# Substitutions in a minibinder against an Rv2179c-like exoribonuclease domain

A tryptophan stands out on one helix of the 3'-5' exoribonuclease Rv2179c-like domain-containing protein, forming a hydrophobic patch with a neighboring methionine and leucine. This protein is the target of a helical minibinder of 63 residues. None of the binders described here has been made or assayed; their structures and binding effects are all predictions.

Target sequence: MKIFFDTEFTGLHKDTTLISIGIIAENGVSFYAELNDYDETQVDEWLQAHVLDNLVGEENLREEENQYYGDTEYIAQKLQEWLAQFNSVEVWSDCLSYDWVLFNHLFGDALSIPSNVYYIPFDICTLFKVKGVDPDISREEFAFLLGNGETMEGVKHNAMWDALVIKKCYERLEMM

Starting binder: MLASLPPAKQNEFAIRLMQLNLSDEAYAAFFRLVNGEGSEEEERAWYRSLSEEAQAIYDEYFQ

This is the structural model for those sequences.
Amino acid sequence: MKIFFDTEFTGLHKDTTLISIGIIAENGVSFYAELNDYDETQVDEWLQAHVLDNLVGEENLREEENQYYGDTEYIAQKLQEWLAQFNSVEVWSDCLSYDWVLFNHLFGDALSIPSNVYYIPFDICTLFKVKGVDPDISREEFAFLLGNGETMEGVKHNAMWDALVIKKCYERLEMM
Amino acid sequence: MLASLPPAKQNEFAIRLMQLNLSDEAYAAFFRLVNGEGSEEEERAWYRSLSEEAQAIYDEYFQ
């Protein structure tokens, strides 16, 4: 089973902390979580306005729809249960340096990830390059065949939406 | 209209729709509508193209 994931996190550095994770499988089933234990001392005005203000919030997340709110231990348990529905898992993300480390850190470290998850992750940035497409291309424009000058202001960046965009980019690249 | 919802509500709605595994055309139309790139008429046409389950979710956000 291929899964496509993205994260929101507190900064582009080694001490970053996970805010949210969104995952969509190639068969369309999904997992979404918002963490309550990210490092609030790393929050600036940009992060508040573009990430935190767009979060769904505990009262609106629906556990019966695989949407969770909690600390790292709780979210790791729920993610492990969700991943267990698959015989094997192949992980895809976009510019995945921080995303993959943060995925591992949910479970403690890279050696503690669920055994059905293949330990080598795959990056659509490499697939863009191999297919001869500029790896800097707008993901939404590529995923949805948008023209130049289409705005992003109405789409609120969220890890679950970004995971869908990654999946759509993958699907288009594979057909090339 | 989808574009008039607060960002947190747009994301809440989007996450719920993604579990229904919409067609590529339905997702592309949703993306345009949430960005304010569509008319009321286009949004109604999009709504009618959805399953009853997806329509029921939409109706929760618009009374």

On binder helix 1, Ile15 lies against target Tyr32, Gln67 and Met160, while Met18 covers target Met160, Trp161 and Leu164. On binder helix 2, Phe30 and Phe31 also meet the tryptophan. Each mutant is compared with the template, the best design so far, which is initially the starting binder.

## Q19T+N35Q

Q19T+N35Q is predicted to be roughly neutral and is not carried forward. Binder Gln19 and Asn35 hydrogen-bond to the target backbone at Glu65 and Gly154, respectively, and neither replacement keeps its bond. The binder shifts, and its Lys9 and Asp24 form hydrogen bonds to target Asn60 and the Leu145 backbone, which may offset the losses.

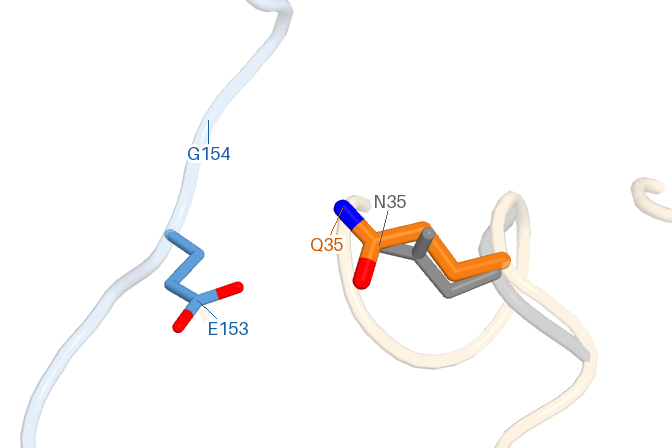
N35Q beside target Glu153 and Gly154, with the old binder overlaid on the new pose, the old side chain gray, the new one orange and target residues blue. In every panel, a dashed line is a polar contact in that particular model; the text goes by what most predictions agree on, which may be fewer bonds.

## N11H+M18D

With N11H+M18D, predicted affinity falls sharply. The mutant cannot be placed reliably on the target, so any explanation rests on the template. There, binder Asn11 hydrogen-bonds to the backbone of target Asn54, and Met18 covers the hydrophobic patch. Burying an aspartate against that patch would probably be costly, although the bulkier histidine may share the blame.

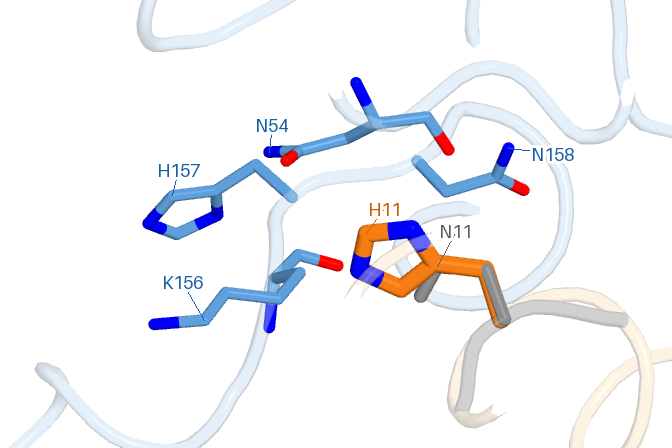
N11H laid onto the template's pose, near target Asn54 and Asn158.

## I15A+N35D

The I15A+N35D mutant underperforms badly in silico and yields no dependable complex. Alanine removes most of the side chain that helix 1 sets against target Tyr32 and Met160. Aspartate at binder position 35, unlike asparagine, cannot donate a side-chain hydrogen bond. Either loss could matter.

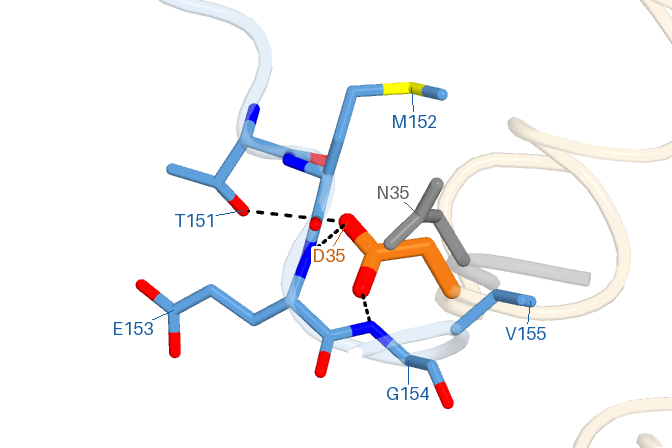
N35D beside the target loop from Thr151 to Val155.

## E12Y+Y27H

E12Y+Y27H is predicted to be strongly deleterious, and its binding mode is uncertain. In the template, binder Glu12 rests on target Val56 and Asn60, and binder Tyr27 on target Phe144, Leu164 and Lys168. A ring may fit poorly at the first site, while histidine offers less hydrophobic surface at the second.

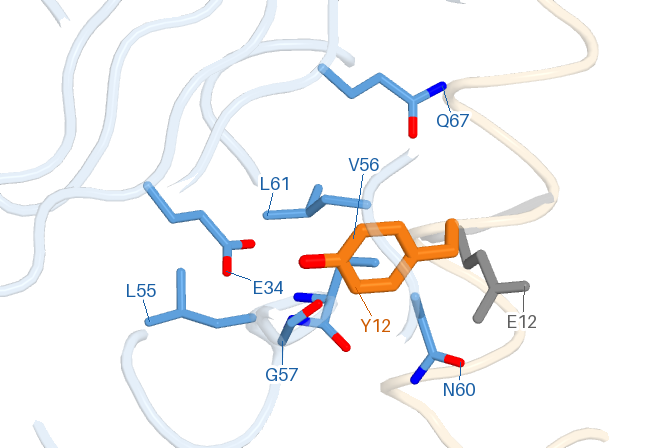
E12Y superimposed on the template's pose, near target Val56 and Asn60.

## A14F+I15L

Predicted binding is improved by A14F+I15L, which becomes the template. Binder Ala14 makes no persistent contact, whereas Phe14 reaches from helix 1 to target Met160, Trp161 and Leu164, taking over the last two from binder Met18. Leu15 keeps the partners of isoleucine. An aromatic ring on the hydrophobic patch is a plausible source of the gain, but leucine's different branching may also contribute.

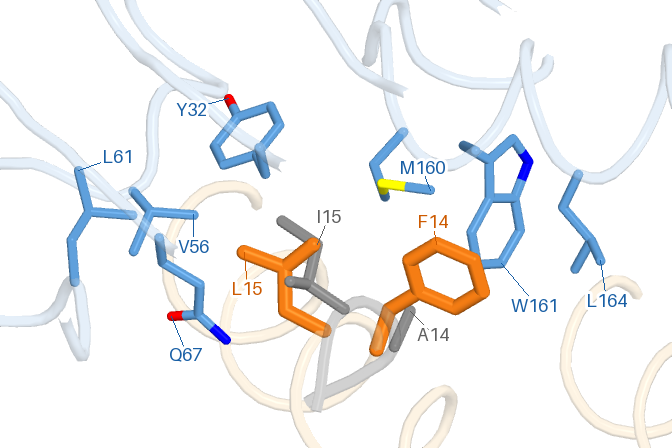
A14F and I15L among target Tyr32, Gln67, Met160, Trp161 and Leu164.

## L15I+F31L

Predicted binding is reduced by L15I+F31L. Binder Ile15 touches the same target residues as Leu15, so any difference there is probably one of fit. On helix 2, the template's Phe31 meets target Phe144, Met152 and Trp161, and Leu31 loses Phe144. The two effects cannot be separated.

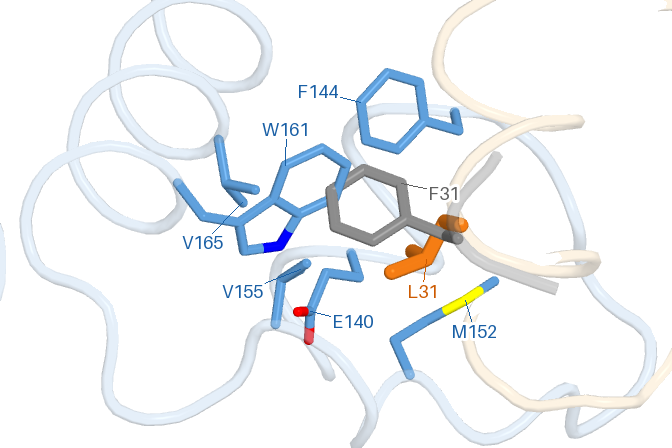
F31L near target Phe144, Met152 and Trp161.

## F31Y+F62M

F31Y+F62M outperforms the template in silico, and both substitutions are kept. Binder Tyr31 retains target Met152 and Trp161 and exchanges Phe144 for Glu140, Leu146 and Gly154. A ring with a polar tip may suit these partly polar surroundings. Binder position 62, on helix 4, has no lasting target contact before or after, so its contribution is unknown.

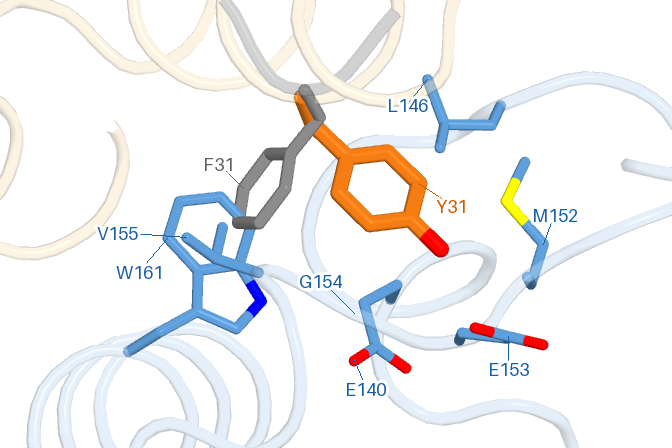
F31Y among target Glu140, Leu146, Met152, Gly154 and Trp161.

## P7W+A8Y

Predicted affinity falls with P7W+A8Y. Near the start of binder helix 1, Trp7 meets the same target residues as proline, Asn54 and Lys156. Tyr8 leans on target Asn54, where alanine only grazes the stretch from Asp53 to Val56. These large rings probably find little to bury on such a polar surface.

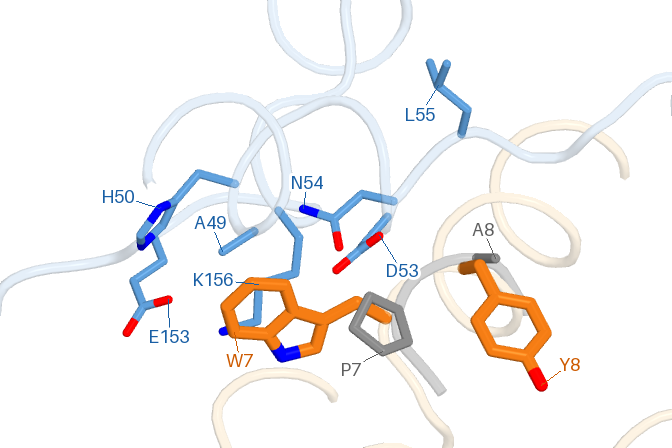
P7W and A8Y near target Asp53, Asn54 and Lys156.

## A8L+Q10Y

A8L+Q10Y greatly reduces predicted binding. Both helix 1 positions go from glancing contact to closer packing, Leu8 against target Val56 and Tyr10 against target Lys156. The contacts do not explain the loss, and they show that added packing need not improve a design.

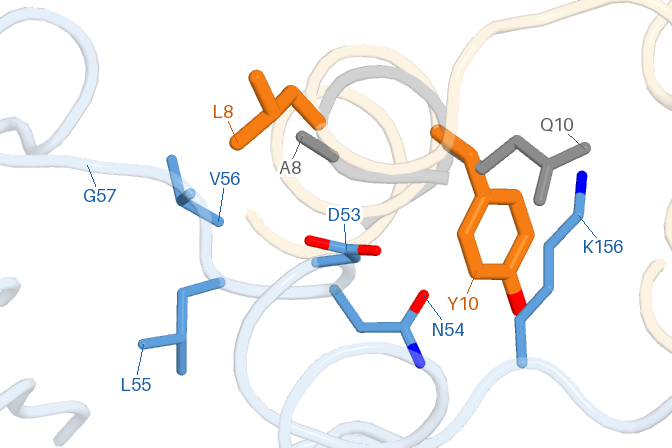
A8L and Q10Y beside target Asn54, Val56 and Lys156.

## K9F+L15F

The K9F+L15F mutant underperforms by a wide margin in silico. Binder Phe9, like lysine, only brushes target Asn60, probably leaving its ring exposed. Phe15 keeps leucine's partners and adds target Val56 and Asn158, while binder Arg16 loses its packing against target Arg62. The ring may be too bulky for a site that accommodates leucine.

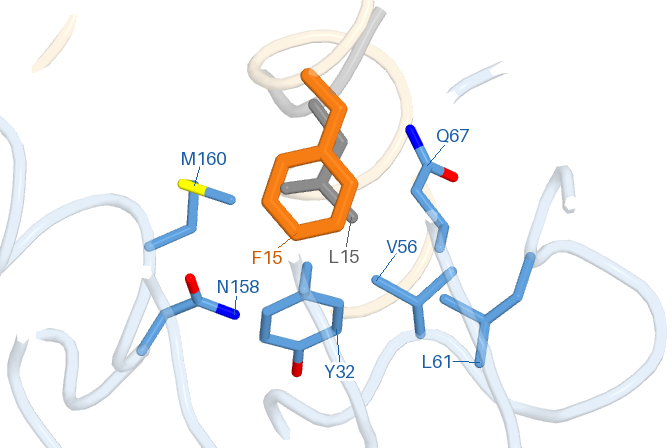
L15F among target Tyr32, Val56, Gln67, Asn158 and Met160.

## E12W+Q19Y

For E12W+Q19Y, predicted affinity falls steeply, and no trustworthy arrangement of the complex emerges. The template's Glu12 lies along target Val56 and Asn60, and its Gln19 against target Glu65. Rigid rings in place of these flexible polar side chains may prevent helix 1 from seating.

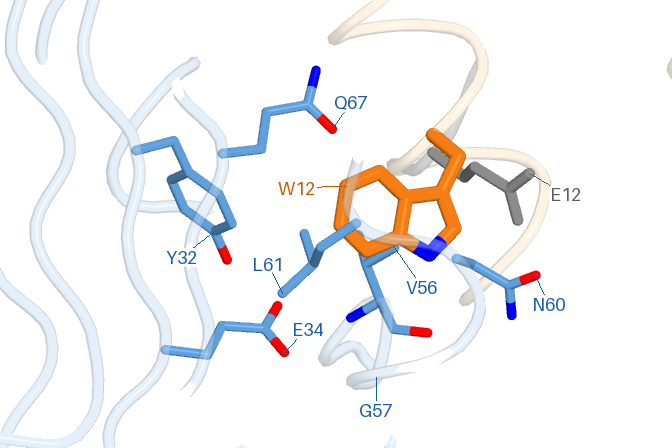
E12W overlaid on the template's pose, near target Val56, Asn60 and Leu61.

## E12H+V34T

Predicted binding is much reduced by E12H+V34T. Binder His12 keeps target Val56 and Asn60 and adds a hydrogen bond to the Asn60 backbone. On helix 2, Val34 skims target Val155, whereas Thr34 hydrogen-bonds to target Lys156. Binder Met18 loses target Ile24, but that hardly explains so large a decline. Removing glutamate's charge may matter.

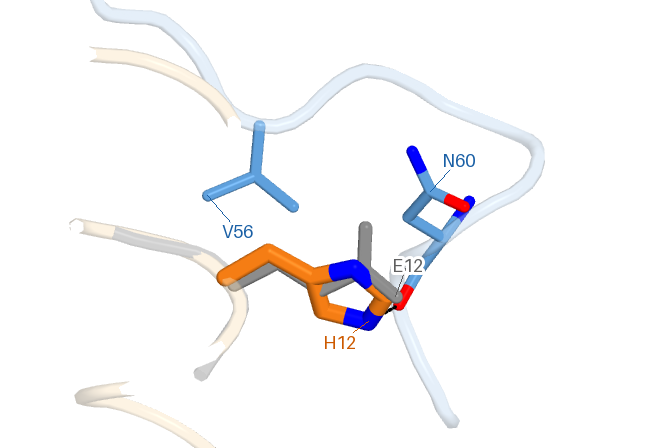
E12H against target Val56 and Asn60.

## N11T+Y27E

N11T+Y27E is predicted to be deleterious. Binder Thr11 preserves the hydrogen bond to the target Asn54 backbone but lies against Val56 instead of Asn158. Binder Glu27 forms a salt bridge with target Lys168 and gives up tyrosine's contacts with Phe144 and Leu164. A surface ion pair may be poor compensation for that hydrophobic packing.

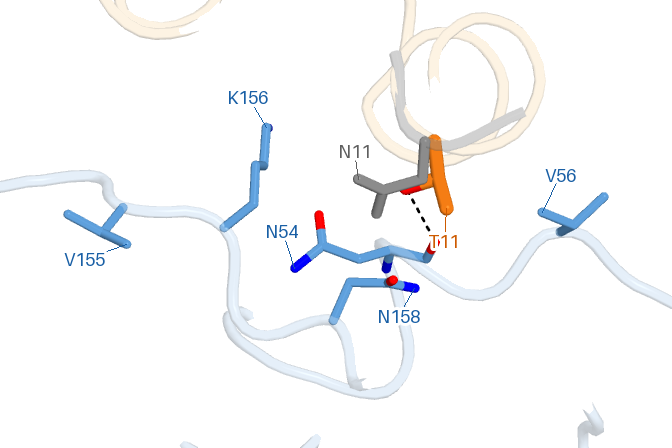
N11T near target Asn54, Val56 and Asn158.

## F14Y+L15H

F14Y+L15H underperforms severely in silico, leaving no credible model of the complex. Both substitutions put polar groups where binder Phe14 and Leu15 cover target Met160 and its neighbors. A hydroxyl or imidazole that sheds water without finding a hydrogen-bond partner is costly, which may account for the result.

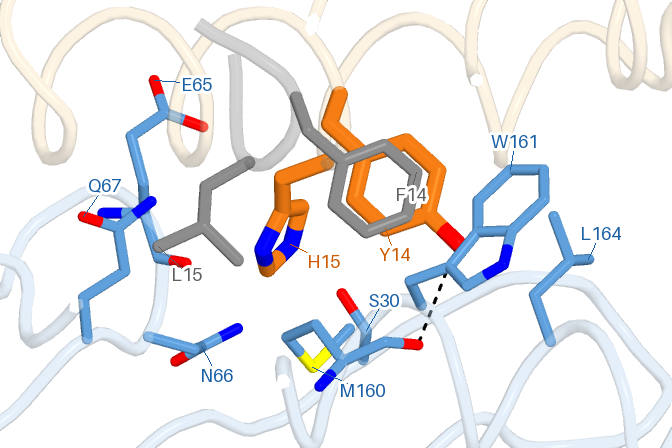
F14Y and L15H near target Gln67, Met160, Trp161 and Leu164.

## E12F+F14L

A large fall in predicted affinity follows E12F+F14L. Binder Phe12 keeps glutamate's partners, but Leu14 reaches only target Trp161, losing Met160 and Leu164. Binder Phe30 also parts from the tryptophan. Thinner coverage of the patch is a likely cause, though every other mutant lacking Glu12 fares badly too.

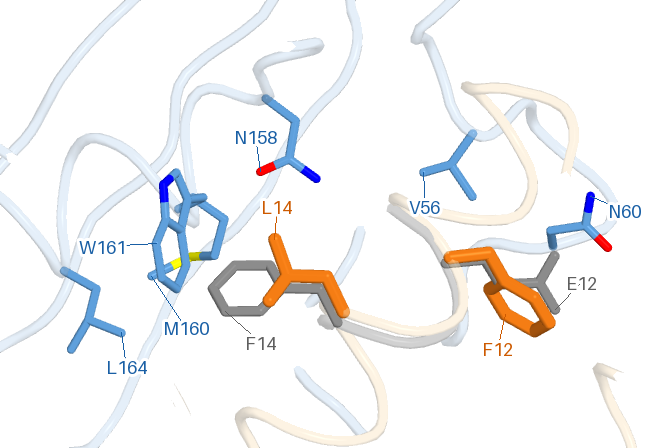
E12F and F14L with target Val56, Asn60, Met160, Trp161 and Leu164.

## L15M+A28F

With L15M+A28F, predicted binding is reduced. Binder Met15 holds target Tyr32 and Met160 but trades Gln67 for Val56. On helix 2, Phe28 finds only target Phe144, which alanine already touches. The flexible methionine may fit less snugly than leucine, and the added ring brings no new partner.

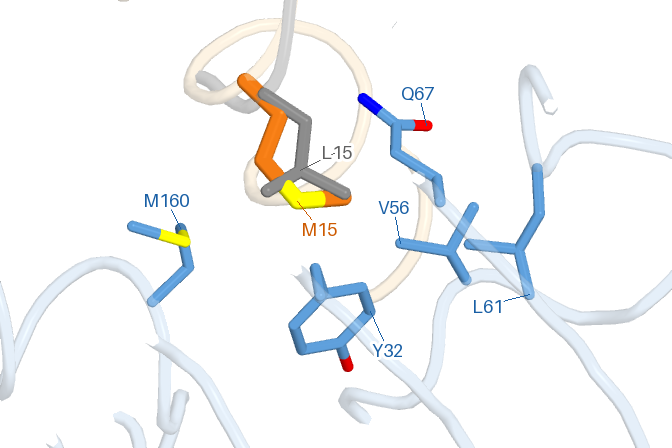
L15M among target Tyr32, Val56, Gln67 and Met160.

## K9Q+Y31L

K9Q+Y31L underperforms the template in silico. Binder Gln9 loses lysine's faint contact with target Asn60. Leu31 retains target Glu140, Met152 and Trp161 but not Leu146 or Gly154. Leucine here has now appeared in two unfavorable mutants, so its branched shape may fit poorly, although neither mutant isolates it.

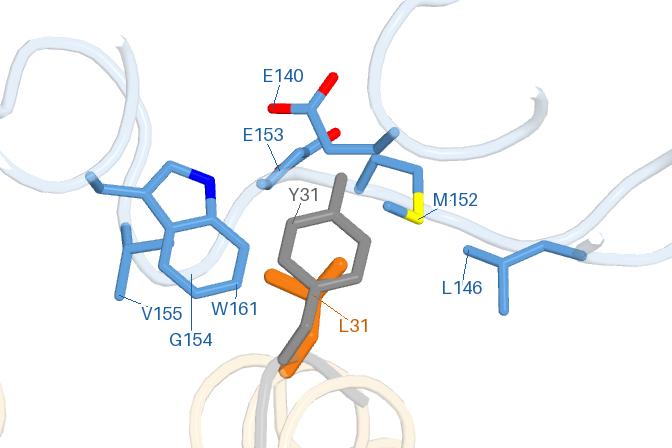
Y31L near target Glu140, Leu146, Met152 and Trp161.

## A8I+L15K

A8I+L15K lowers predicted affinity. Binder Lys15 leaves leucine's site, lying against target Ile24 and Leu164 and hydrogen-bonding to Ser30, while Ile8 settles on target Val56 and Gln67. The binder shifts, and its Asn11 exchanges the bond to the target Asn54 backbone for one to Asn158. The rearrangement may reflect the cost of burying a charge where leucine sits.

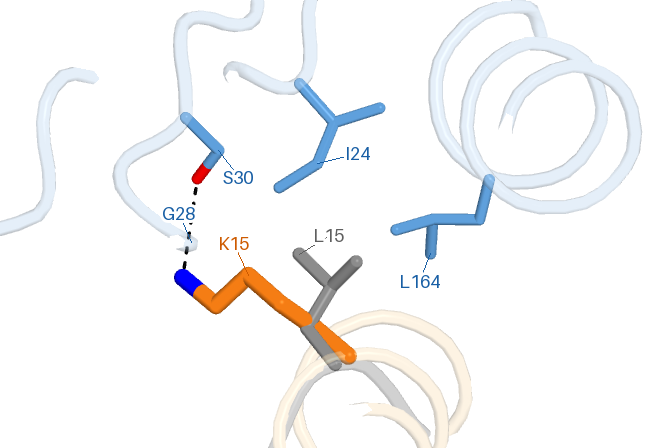
L15K near target Ile24, Ser30 and Leu164, with the old binder overlaid on the new pose.

## M18V+Y31A

M18V+Y31A is predicted to be beneficial and becomes the template. Binder Val18 keeps target Met160 and releases Ile24, while Ala31 keeps only target Met152 and Trp161. Elsewhere, binder Ala8 closes on target Asn54, binder Asn11 gains a hydrogen bond to target Asn158, and binder Asn21 meets target Gly28. Smaller side chains may let the helices settle closer, though neither substitution can be credited alone. Since alanine is accepted at position 31, lost bulk is unlikely to explain the Leu31 mutants by itself.

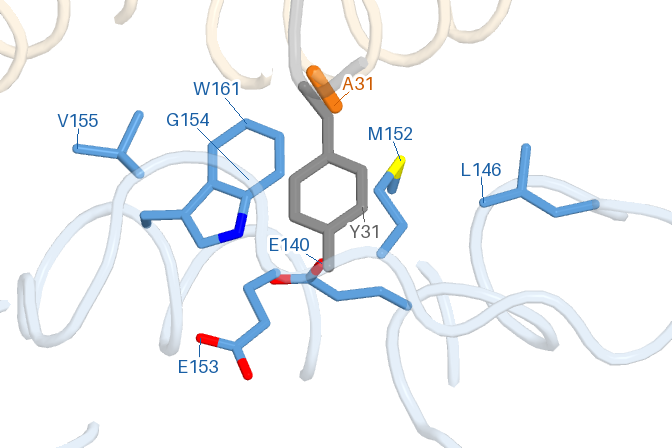
Y31A near target Glu140, Leu146, Met152 and Trp161.

## The resulting design

The best design overall is A14F+I15L+M18V+F31A+F62M relative to the starting binder. Its predicted binding is greatly improved, and its interface is modelled with confidence.

Final binder: MLASLPPAKQNEFFLRLVQLNLSDEAYAAFARLVNGEGSEEEERAWYRSLSEEAQAIYDEYMQ

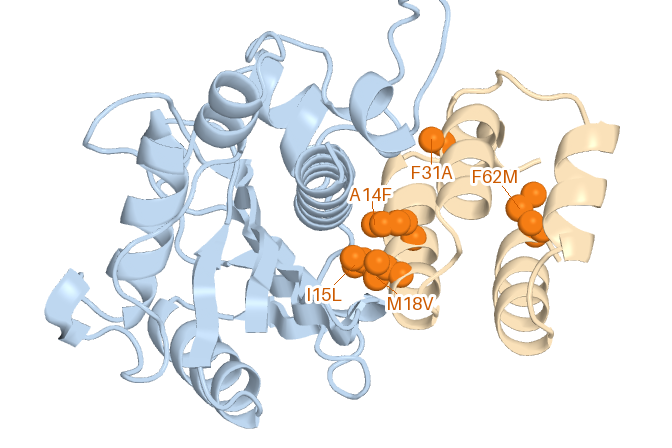
The whole final complex, with the target pale blue, the binder pale orange and side chains that differ from the start as orange spheres.

## What this target wants from a binder

The predictions favor hydrophobic cover for target Met160, Trp161 and Leu164. Binder Phe14 spans this patch, Leu15 fits against target Tyr32, Gln67 and Met160, and Phe30 flanks the tryptophan. Binder Tyr27 extends the aromatic packing to target Phe144. With these in place, compact Val18 and Ala31 are favored together over methionine and tyrosine.

Around this core, the favored binder stays polar. Its Asn11 hydrogen-bonds to target Asn54 and Asn158, and its Glu12 lies along target Val56 and Asn60. Binder Arg16 and Asp24, never varied, form salt bridges with target Glu65 and Lys168, respectively.

The predictions disfavor polar or charged replacements at binder positions 14, 15, 18 and 27, rings at 12, bulky residues at 8 and leucine at 31. Because every mutant carries two substitutions, these preferences are inferences, firmest where they recur, as for Ala8, Glu12 and Leu15.